# A minibinder against a 2'-5' RNA ligase

The binder covers an exposed strand edge, a neighbouring aromatic patch and a histidine- and threonine-lined surface on the 2'-5' RNA ligase of Acutalibacter. It is a 78-residue minibinder that engages them with a strand, two helices and its C-terminal tail.

Target sequence: MEKFFCVLGIYDGATQHRLEEYQRAILDQGFAGRQTMGIPFHVTLGTFGLERREELLEKLRGLCMEPVEVFFNHMGMFEGQRVLFLAPDVSRELLDLKEHFSDEKGWTAHTTMLIDERDRVLRAGEILGERFRRFSGRITGAALYEFFPSKKLGERNLEWRGAEHDN

Starting binder: MIIYEINLGDPNGSFTVVIMFPNGVSSKEAEITAKNFVEQYEEDKKKALKQIEEESKGLSEEEREKKREELVFRKFFL

Backbone model:
Amino acid sequence: MEKFFCVLGIYDGATQHRLEEYQRAILDQGFAGRQTMGIPFHVTLGTFGLERREELLEKLRGLCMEPVEVFFNHMGMFEGQRVLFLAPDVSRELLDLKEHFSDEKGWTAHTTMLIDERDRVLRAGEILGERFRRFSGRITGAALYEFFPSKKLGERNLEWRGAEHDN
Amino acid sequence: MIIYEINLGDPNGSFTVVIMFPNGVSSKEAEITAKNFVEQYEEDKKKALKQIEEESKGLSEEEREKKREELVFRKFFL
């Protein structure tokens, strides 16, 4: 496989923990799968060729956004049902974060939970579906990664710009 | 649980997706979310298929299938 870049939206610690709990629920039922790239839970904001390296690092350095609230409201399975995922609603704020790096139309935001054979993903999806409740999470960073093997090339924290009026 | 299976007519099934909504989600909420998902997913599929055709020129059937798996992996597994 040729090498490529991804820019990843990285969830905060509380969201990571929540996602780990859901992944553990299927692990406890014997669904460990063919995990994983050794990276934190994330949403992929874009996939790019290696020629874009300096451009992407520049975009990462110039990223100036507040943390992005997300709402995980459904789950799903891709392509012969080999990938089980949870999906956030695509809000304006989440789309703004993605569009900072990529203006391509069409984007299927998701967070991978399990990679396994079709019938195992389907069964794990039934188990997770019985337990899954919609929940809020937060993206607090963006990171540029090279694959494969995975290598983080840069990152940027999303930071609150100021307080609204308080009562 | 409300479940949608979306088959976009792909002969190899590479872009078949299932979306599922937890208990307590109304059918109206699920339908709106599924409609928006399908719109974005269909555009993603079109881009992926175009890239597969471009990169598969001159490849054997076995090489073409391997290329397809790699591009779908890059798009959806990460």

All structures and outcomes here are computed predictions, untested by experiment. Each variant is made from the reference, the best design so far, and compared with it.

## 1. Q40->K, F76->Q, L78->F

Binder Q40 hydrogen-bonds to target W107, F76 rests on target F78, and L78 lies against target F4 and F147. In silico, the variant's affinity falls far below the reference's.

K40 reaches target V90, and the new terminal ring adds target C6 and F148. However, Q76 loses a backbone bond to target H110, and binder D44 its bonds to target T108. These losses may outweigh the added packing.

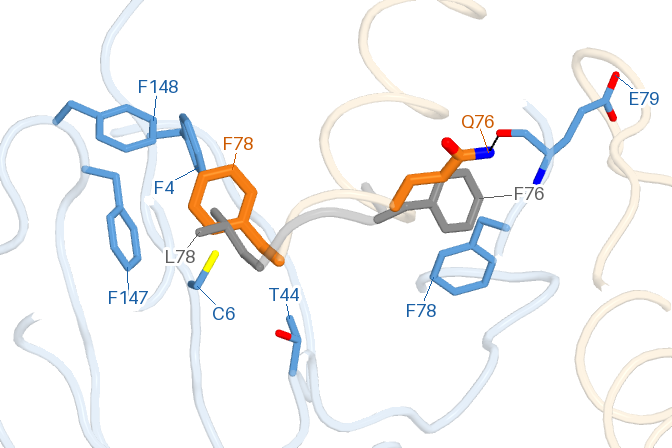
L78->F and F76->Q near target F4, F78 and F147, with old side chains gray, new ones orange and target residues blue. Dashes in these pictures mark polar contacts in a single prediction; only those that persist from model to model count as bonds in the text.

## 2. P22->W, G24->Y, D44->F

Binder P22 touches target F132 and R134, G24 grazes that arginine, and D44 hydrogen-bonds to target T108. With these replacements, the predicted interaction is undermined.

W22 turns to target M75 and G129, while Y24 takes over proline's former partners. F44 cannot make aspartate's hydrogen bonds, and the extra aromatic surface apparently fails to compensate.

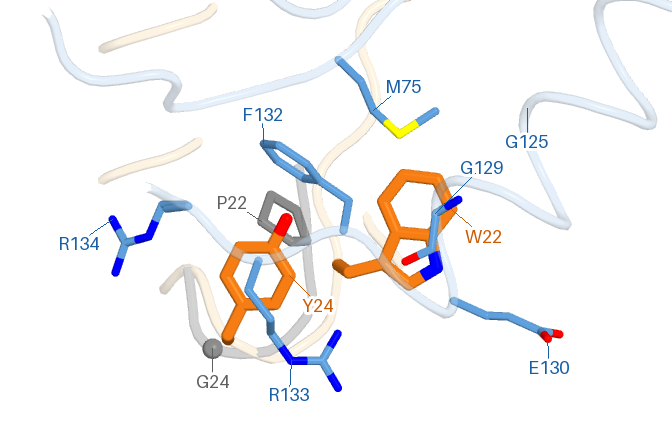
P22->W and G24->Y near target M75, G129, F132 and R134.

## 3. S14->K, V17->K, F37->M

Binder S14 has no lasting partner, V17 covers target F78 and F85, and F37 meets target H74, F85 and T108. The replacements are predicted to make it bind far worse.

No reliable bound arrangement emerges, so new contacts cannot be assigned. Burying lysine's charge against the aromatic patch is a plausible cause, though it is not isolated.

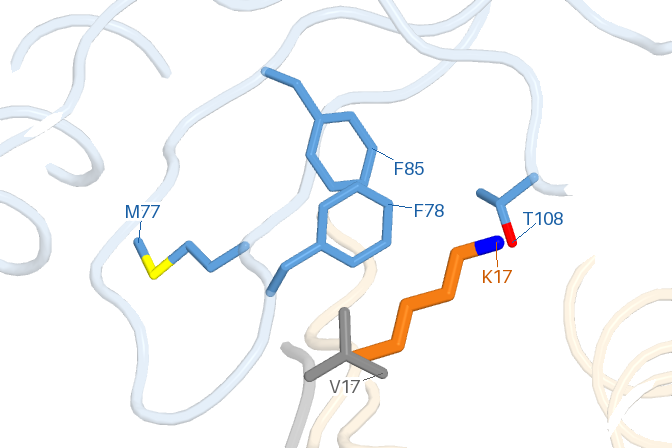
V17->K with target F78 and F85.

## 4. F76->S, F77->L

Binder F76 leans on target F78, and F77 on target V83 and I115. If the binder takes on both replacements, its engagement is expected to be severely impaired.

S76 keeps only its backbone bond to target H110. L77 merely brushes its neighbours and loses the backbone bond to target T112. Removing both rings probably leaves the tail poorly seated.

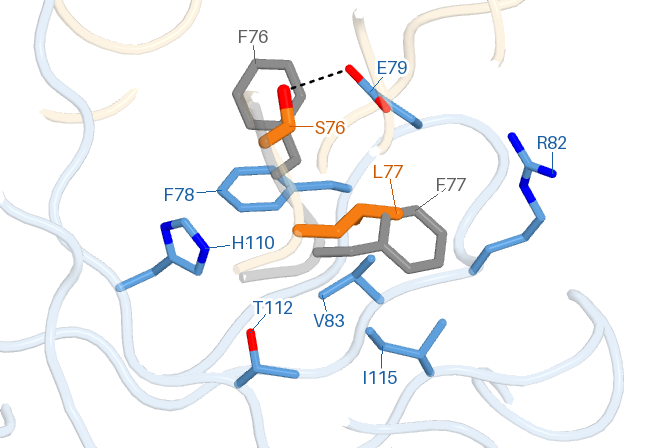
F76->S and F77->L near target F78, V83, H110 and I115.

## 5. S14->E, K47->E, K75->R

Binder S14 and K75 make no persistent contact, while K47 forms a salt bridge with target E104. Predicted binding after the replacements is better than the reference's, and all three are carried forward.

R75 now supplies the bridge to target E104, and E14 makes a backbone bond to target Q81. These gains may offset placing E47 beside a like charge.

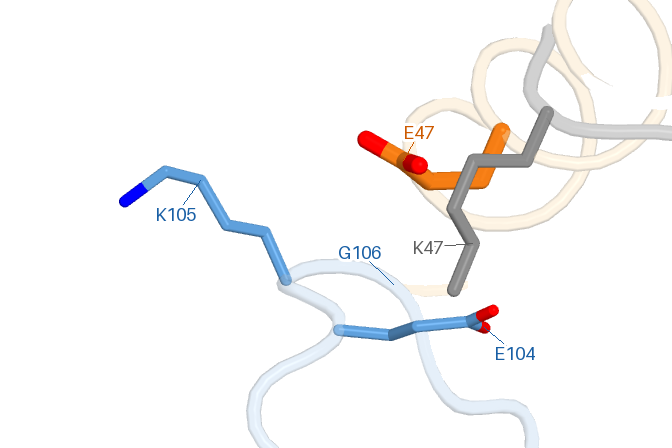
K47->E beside target E104, K105 and G106.

## 6. E29->Y, Y41->T, D44->S

Binder E29 pairs with target R134, Y41 touches target F78 and T108, and D44 bonds to that threonine. The variant's computed affinity is on par with the reference, which stays.

Y29 hydrogen-bonds to target N73 and D89, while T41 and S44 keep little contact. The tyrosine's bonds, and a closer fit of binder Q40 to target W107, may balance the losses.

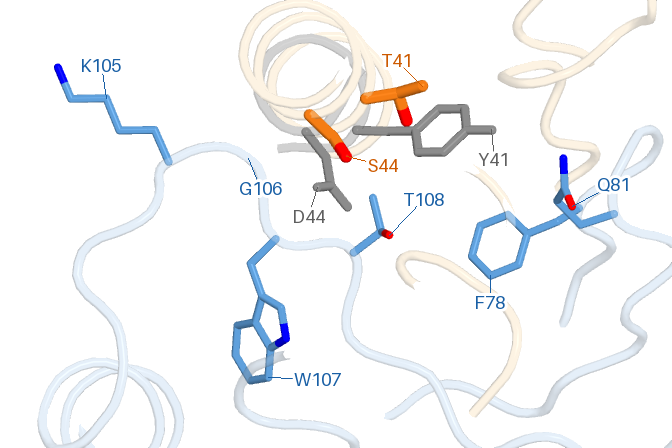
D44->S and Y41->T near target F78, G106 and T108.

## 7. V17->F, Q40->S

Binder V17 sits against target F78 and F85, whereas Q40 only skims the loop around target W107. Owing to these replacements, the modelled interaction is badly undermined.

F17 retains target F78 but loses F85, and S40 remains peripheral. Since glutamine made little contact, the likelier problem is a ring too bulky for valine's place.

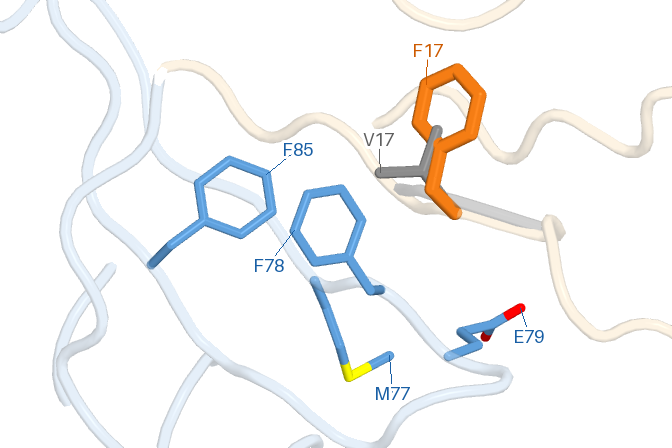
V17->F beside target F78 and F85.

## 8. Q40->M, F77->N

Binder Q40 is still loosely engaged, and F77 now touches target I115 and F148. The pair is predicted to make the binder bind better, and both replacements enter the reference.

M40 settles against target V90 and W107. N77 touches target V83 and preserves the backbone bond to target T112. Methionine's flexible, nonpolar chain may supply the gain, and a ring at 77 appears dispensable.

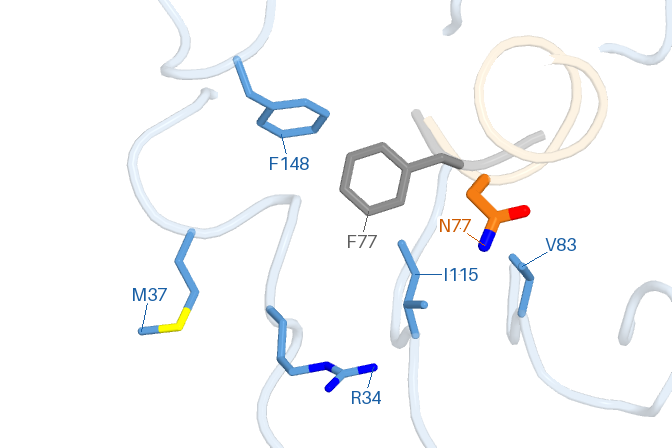
F77->N near target V83, I115 and F148.

## 9. Y41->H, E43->I, F76->Y

Binder Y41 and F76 both contact target F78, while E43 lies along target K105 and G106. If the binder adopts these replacements, its engagement is expected to be greatly impaired.

Y76 adds target Q81 but loses its backbone bond to target H110. H41 makes only glancing contact, I43 disengages, and binder V17 and F37 leave target F85. This wider loosening may explain the decline, without singling out one replacement.

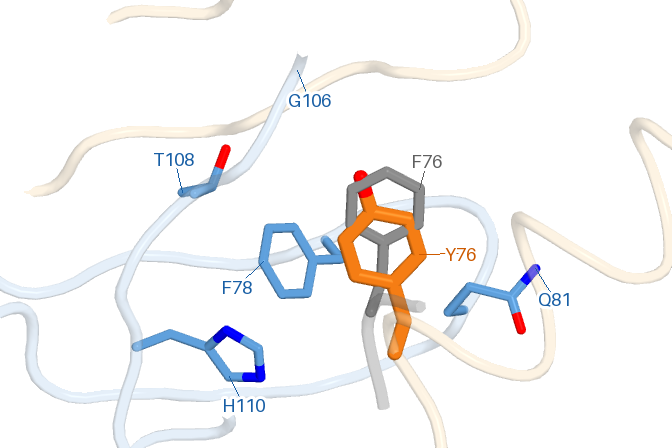
F76->Y near target F78, Q81 and H110.

## 10. D44->E, F73->Q

Binder D44 hydrogen-bonds to target T108, and F73 covers target M1 and F148. Modelled binding afterwards is about equal to the reference's, so neither replacement is kept.

E44 reproduces aspartate's hydrogen bonds, while Q73 nearly lets go. The ring at 73 seems to contribute little that cannot be made up elsewhere.

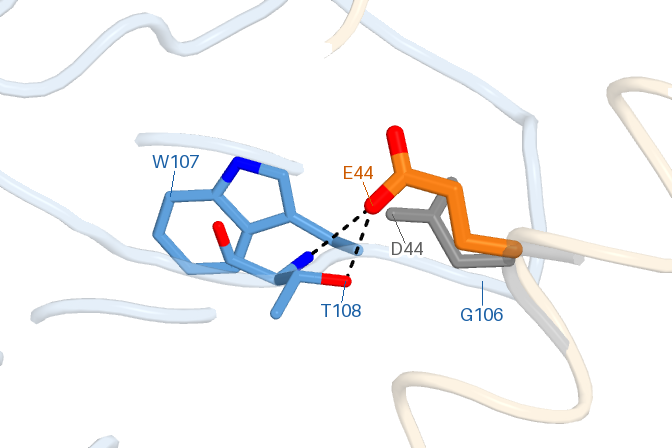
D44->E beside target G106, W107 and T108.

## 11. M40->N, Y41->K

Binder M40 rests on target V90 and W107, and Y41 on target F78 and T108. In silico, affinity declines steeply relative to the reference.

N40 trades its packing for a hydrogen bond to the backbone of target W107, and K41 scarcely reaches tyrosine's partners. Losing nonpolar contact at adjacent helix positions is the likely cost.

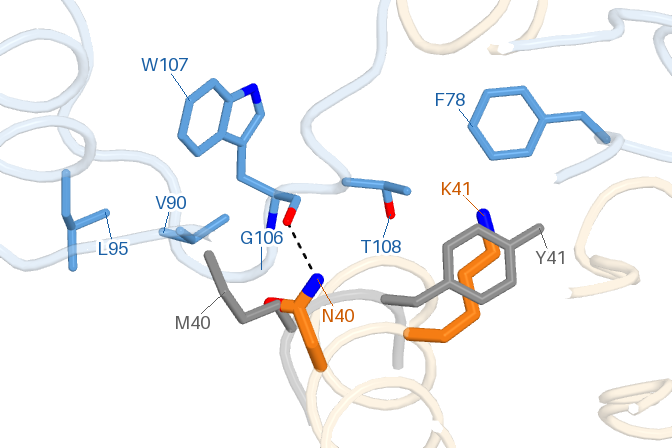
M40->N and Y41->K near target F78, V90, W107 and T108.

## 12. G13->A, E14->K, V18->E

Binder G13 and E14 have little contact in this reference, while V18 meets target M77 through both backbone and side chain. With these replacements, the computed interaction is weakened.

A13 lies free, and K14 makes a backbone bond to target Q81. E18 maintains strand pairing but gives up the packing and approaches target E79, where repulsion probably adds to the penalty.

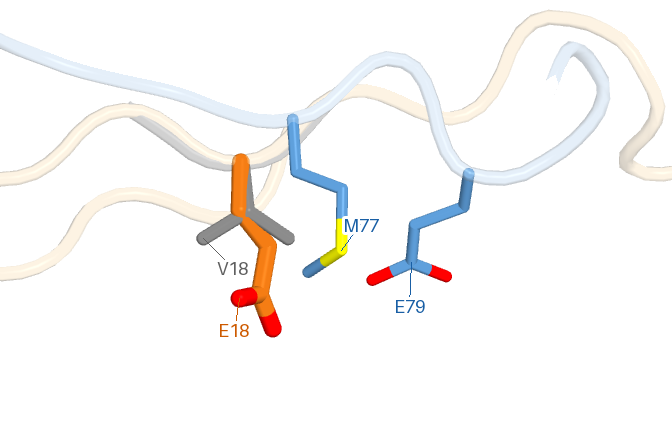
V18->E beside target M77 and E79.

## 13. T16->D, Y41->H, F76->Y

Binder T16 pairs its backbone with target E79, and Y41 and F76 touch target F78. The replacements are predicted to make it bind better, and this variant becomes the reference.

D16 preserves the pairing despite the like charge, and H41 hydrogen-bonds to target T108. Y76 spans target F78, Q81 and T108 while keeping its backbone bond to target H110. Variant 9 shared H41 and Y76, so the difference lies in gaining D16, retaining E43, or both.

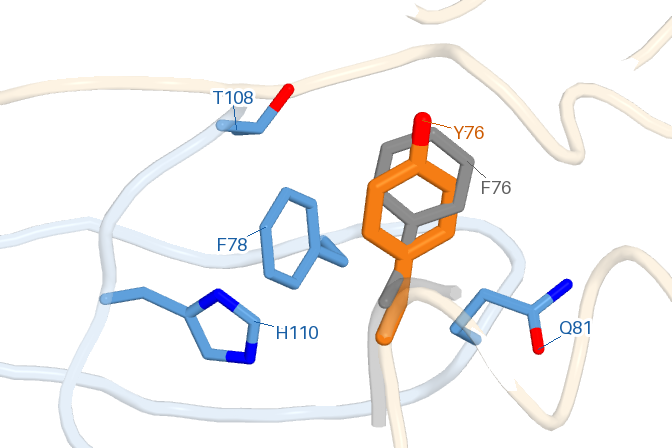
F76->Y among target F78, Q81, T108 and H110.

## 14. N7->L, D44->G, E47->Q

Binder N7 has no steady partner, D44 bonds to target T108, and E47 to the backbone of target K105. With all three replaced, engagement is expected to be preserved, and the reference stands.

L7 stays unengaged, G44 loses most contact, and Q47 still touches target E104. Removing negative charges near that glutamate may repay the lost hydrogen bonds.

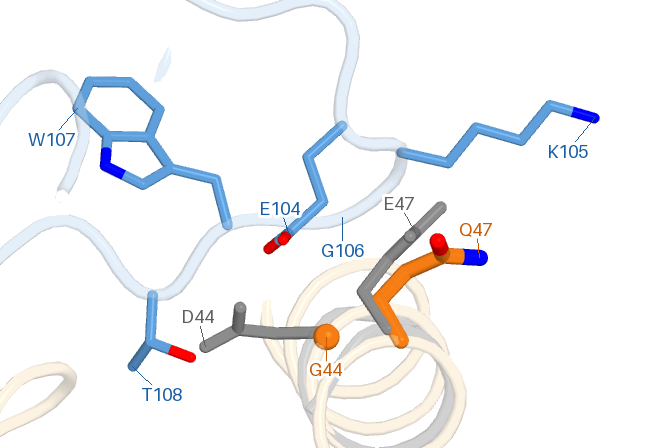
D44->G and E47->Q near target E104, K105 and T108.

## 15. G24->A, Y76->Q, L78->N

Binder G24 grazes target R134, Y76 covers target F78, Q81 and T108, and L78 nestles against target F4, F147 and F148. Predicted binding afterwards is far worse than the reference's.

A24 remains marginal. Q76 bonds to target Q81 but loses T108 and H110, while N78 leaves the phenylalanines and bonds to target T44. New polar bonds seem a poor substitute for the lost packing.

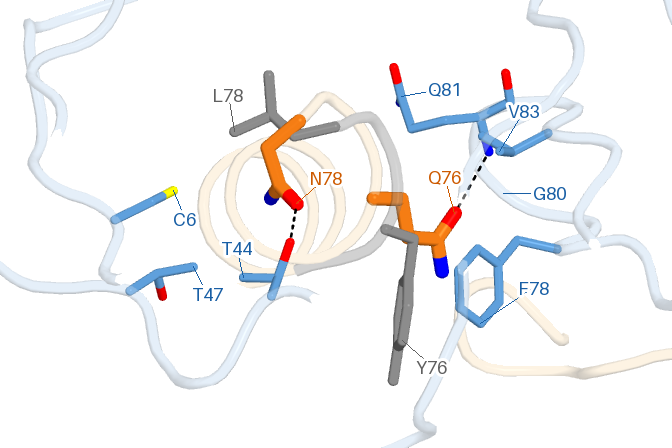
L78->N and Y76->Q near target C6, T44, F78 and Q81.

## 16. M20->K, D44->Y, L78->S

Binder M20 lies over target M75 and G76, D44 bonds to target T108, and L78 meets the target's phenylalanine cluster. The variant's computed affinity declines relative to the reference.

K20 keeps only its backbone pairing, and Y44 makes contact without hydrogen bonding. S78 bonds to target T44 but retains just F147 of the cluster. Reduced hydrophobic coverage is a reasonable explanation.

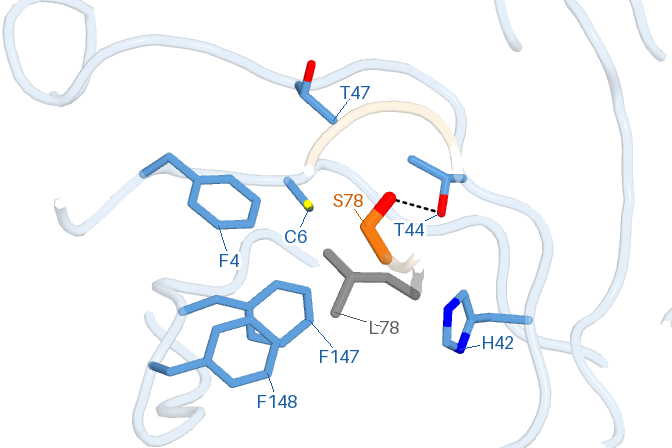
L78->S near target F4, T44, F147 and F148.

## 17. I19->V, E70->K

Binder I19 touches target H74, and E70 touches target M1. Because of these replacements, the predicted interaction is strongly undermined.

V19 still reaches target H74, K70 disengages, and the binder shifts on the target. The local contacts do not explain so large a loss or show which replacement drives the shift.

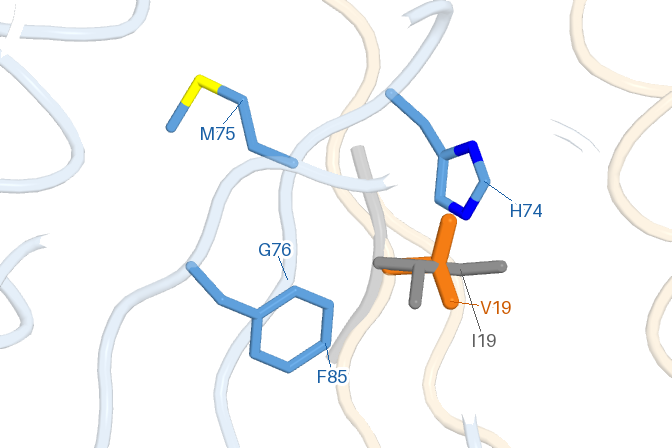
I19->V near target H74 and F85.

## What this target wants from a binder

The best design is variant 13, predicted to bind far better than the start, with a confidently modelled interface. It carries S14->E, T16->D, Q40->M, Y41->H, K47->E, K75->R, F76->Y and F77->N.

Final binder: MIIYEINLGDPNGEFDVVIMFPNGVSSKEAEITAKNFVEMHEEDKKEALKQIEEESKGLSEEEREKKREELVFRRYNL

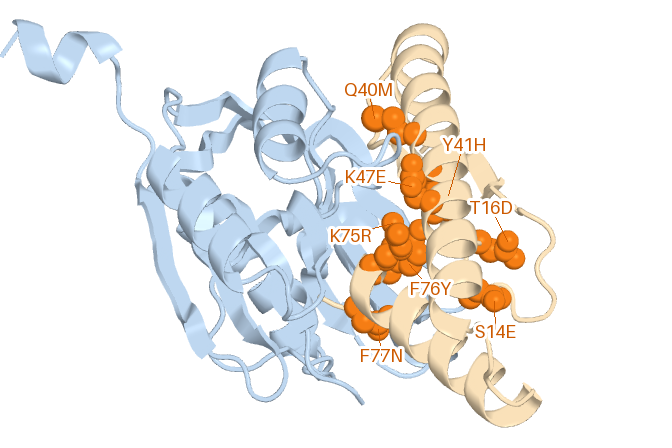
The final complex, with the target pale blue, the binder pale orange and side chains that differ from the start as orange spheres.

Because replacements came in groups, individual preferences are inferences. The predictions favor a binder whose backbone at 16, 18 and 20 pairs with target E79, M77 and M75, with nonpolar side chains from 17 to 20 and a compact valine at 17. On the first helix, they favor F37 against target F85, methionine at 40 against target V90, and a residue at 41 that reaches target T108. Near the C-terminus, they favor arginine at 75 opposite target E104, an aromatic ring at 76 on target F78, and leucine at 78 among the target's phenylalanines.

Binder positions 44 and 73 appear more tolerant, and 77 accepts asparagine. The predictions argue against charges at 17, 18 or 20, aromatic bulk at 17, 44 or 78, and trading the packing at 40, 76 or 78 for small polar side chains.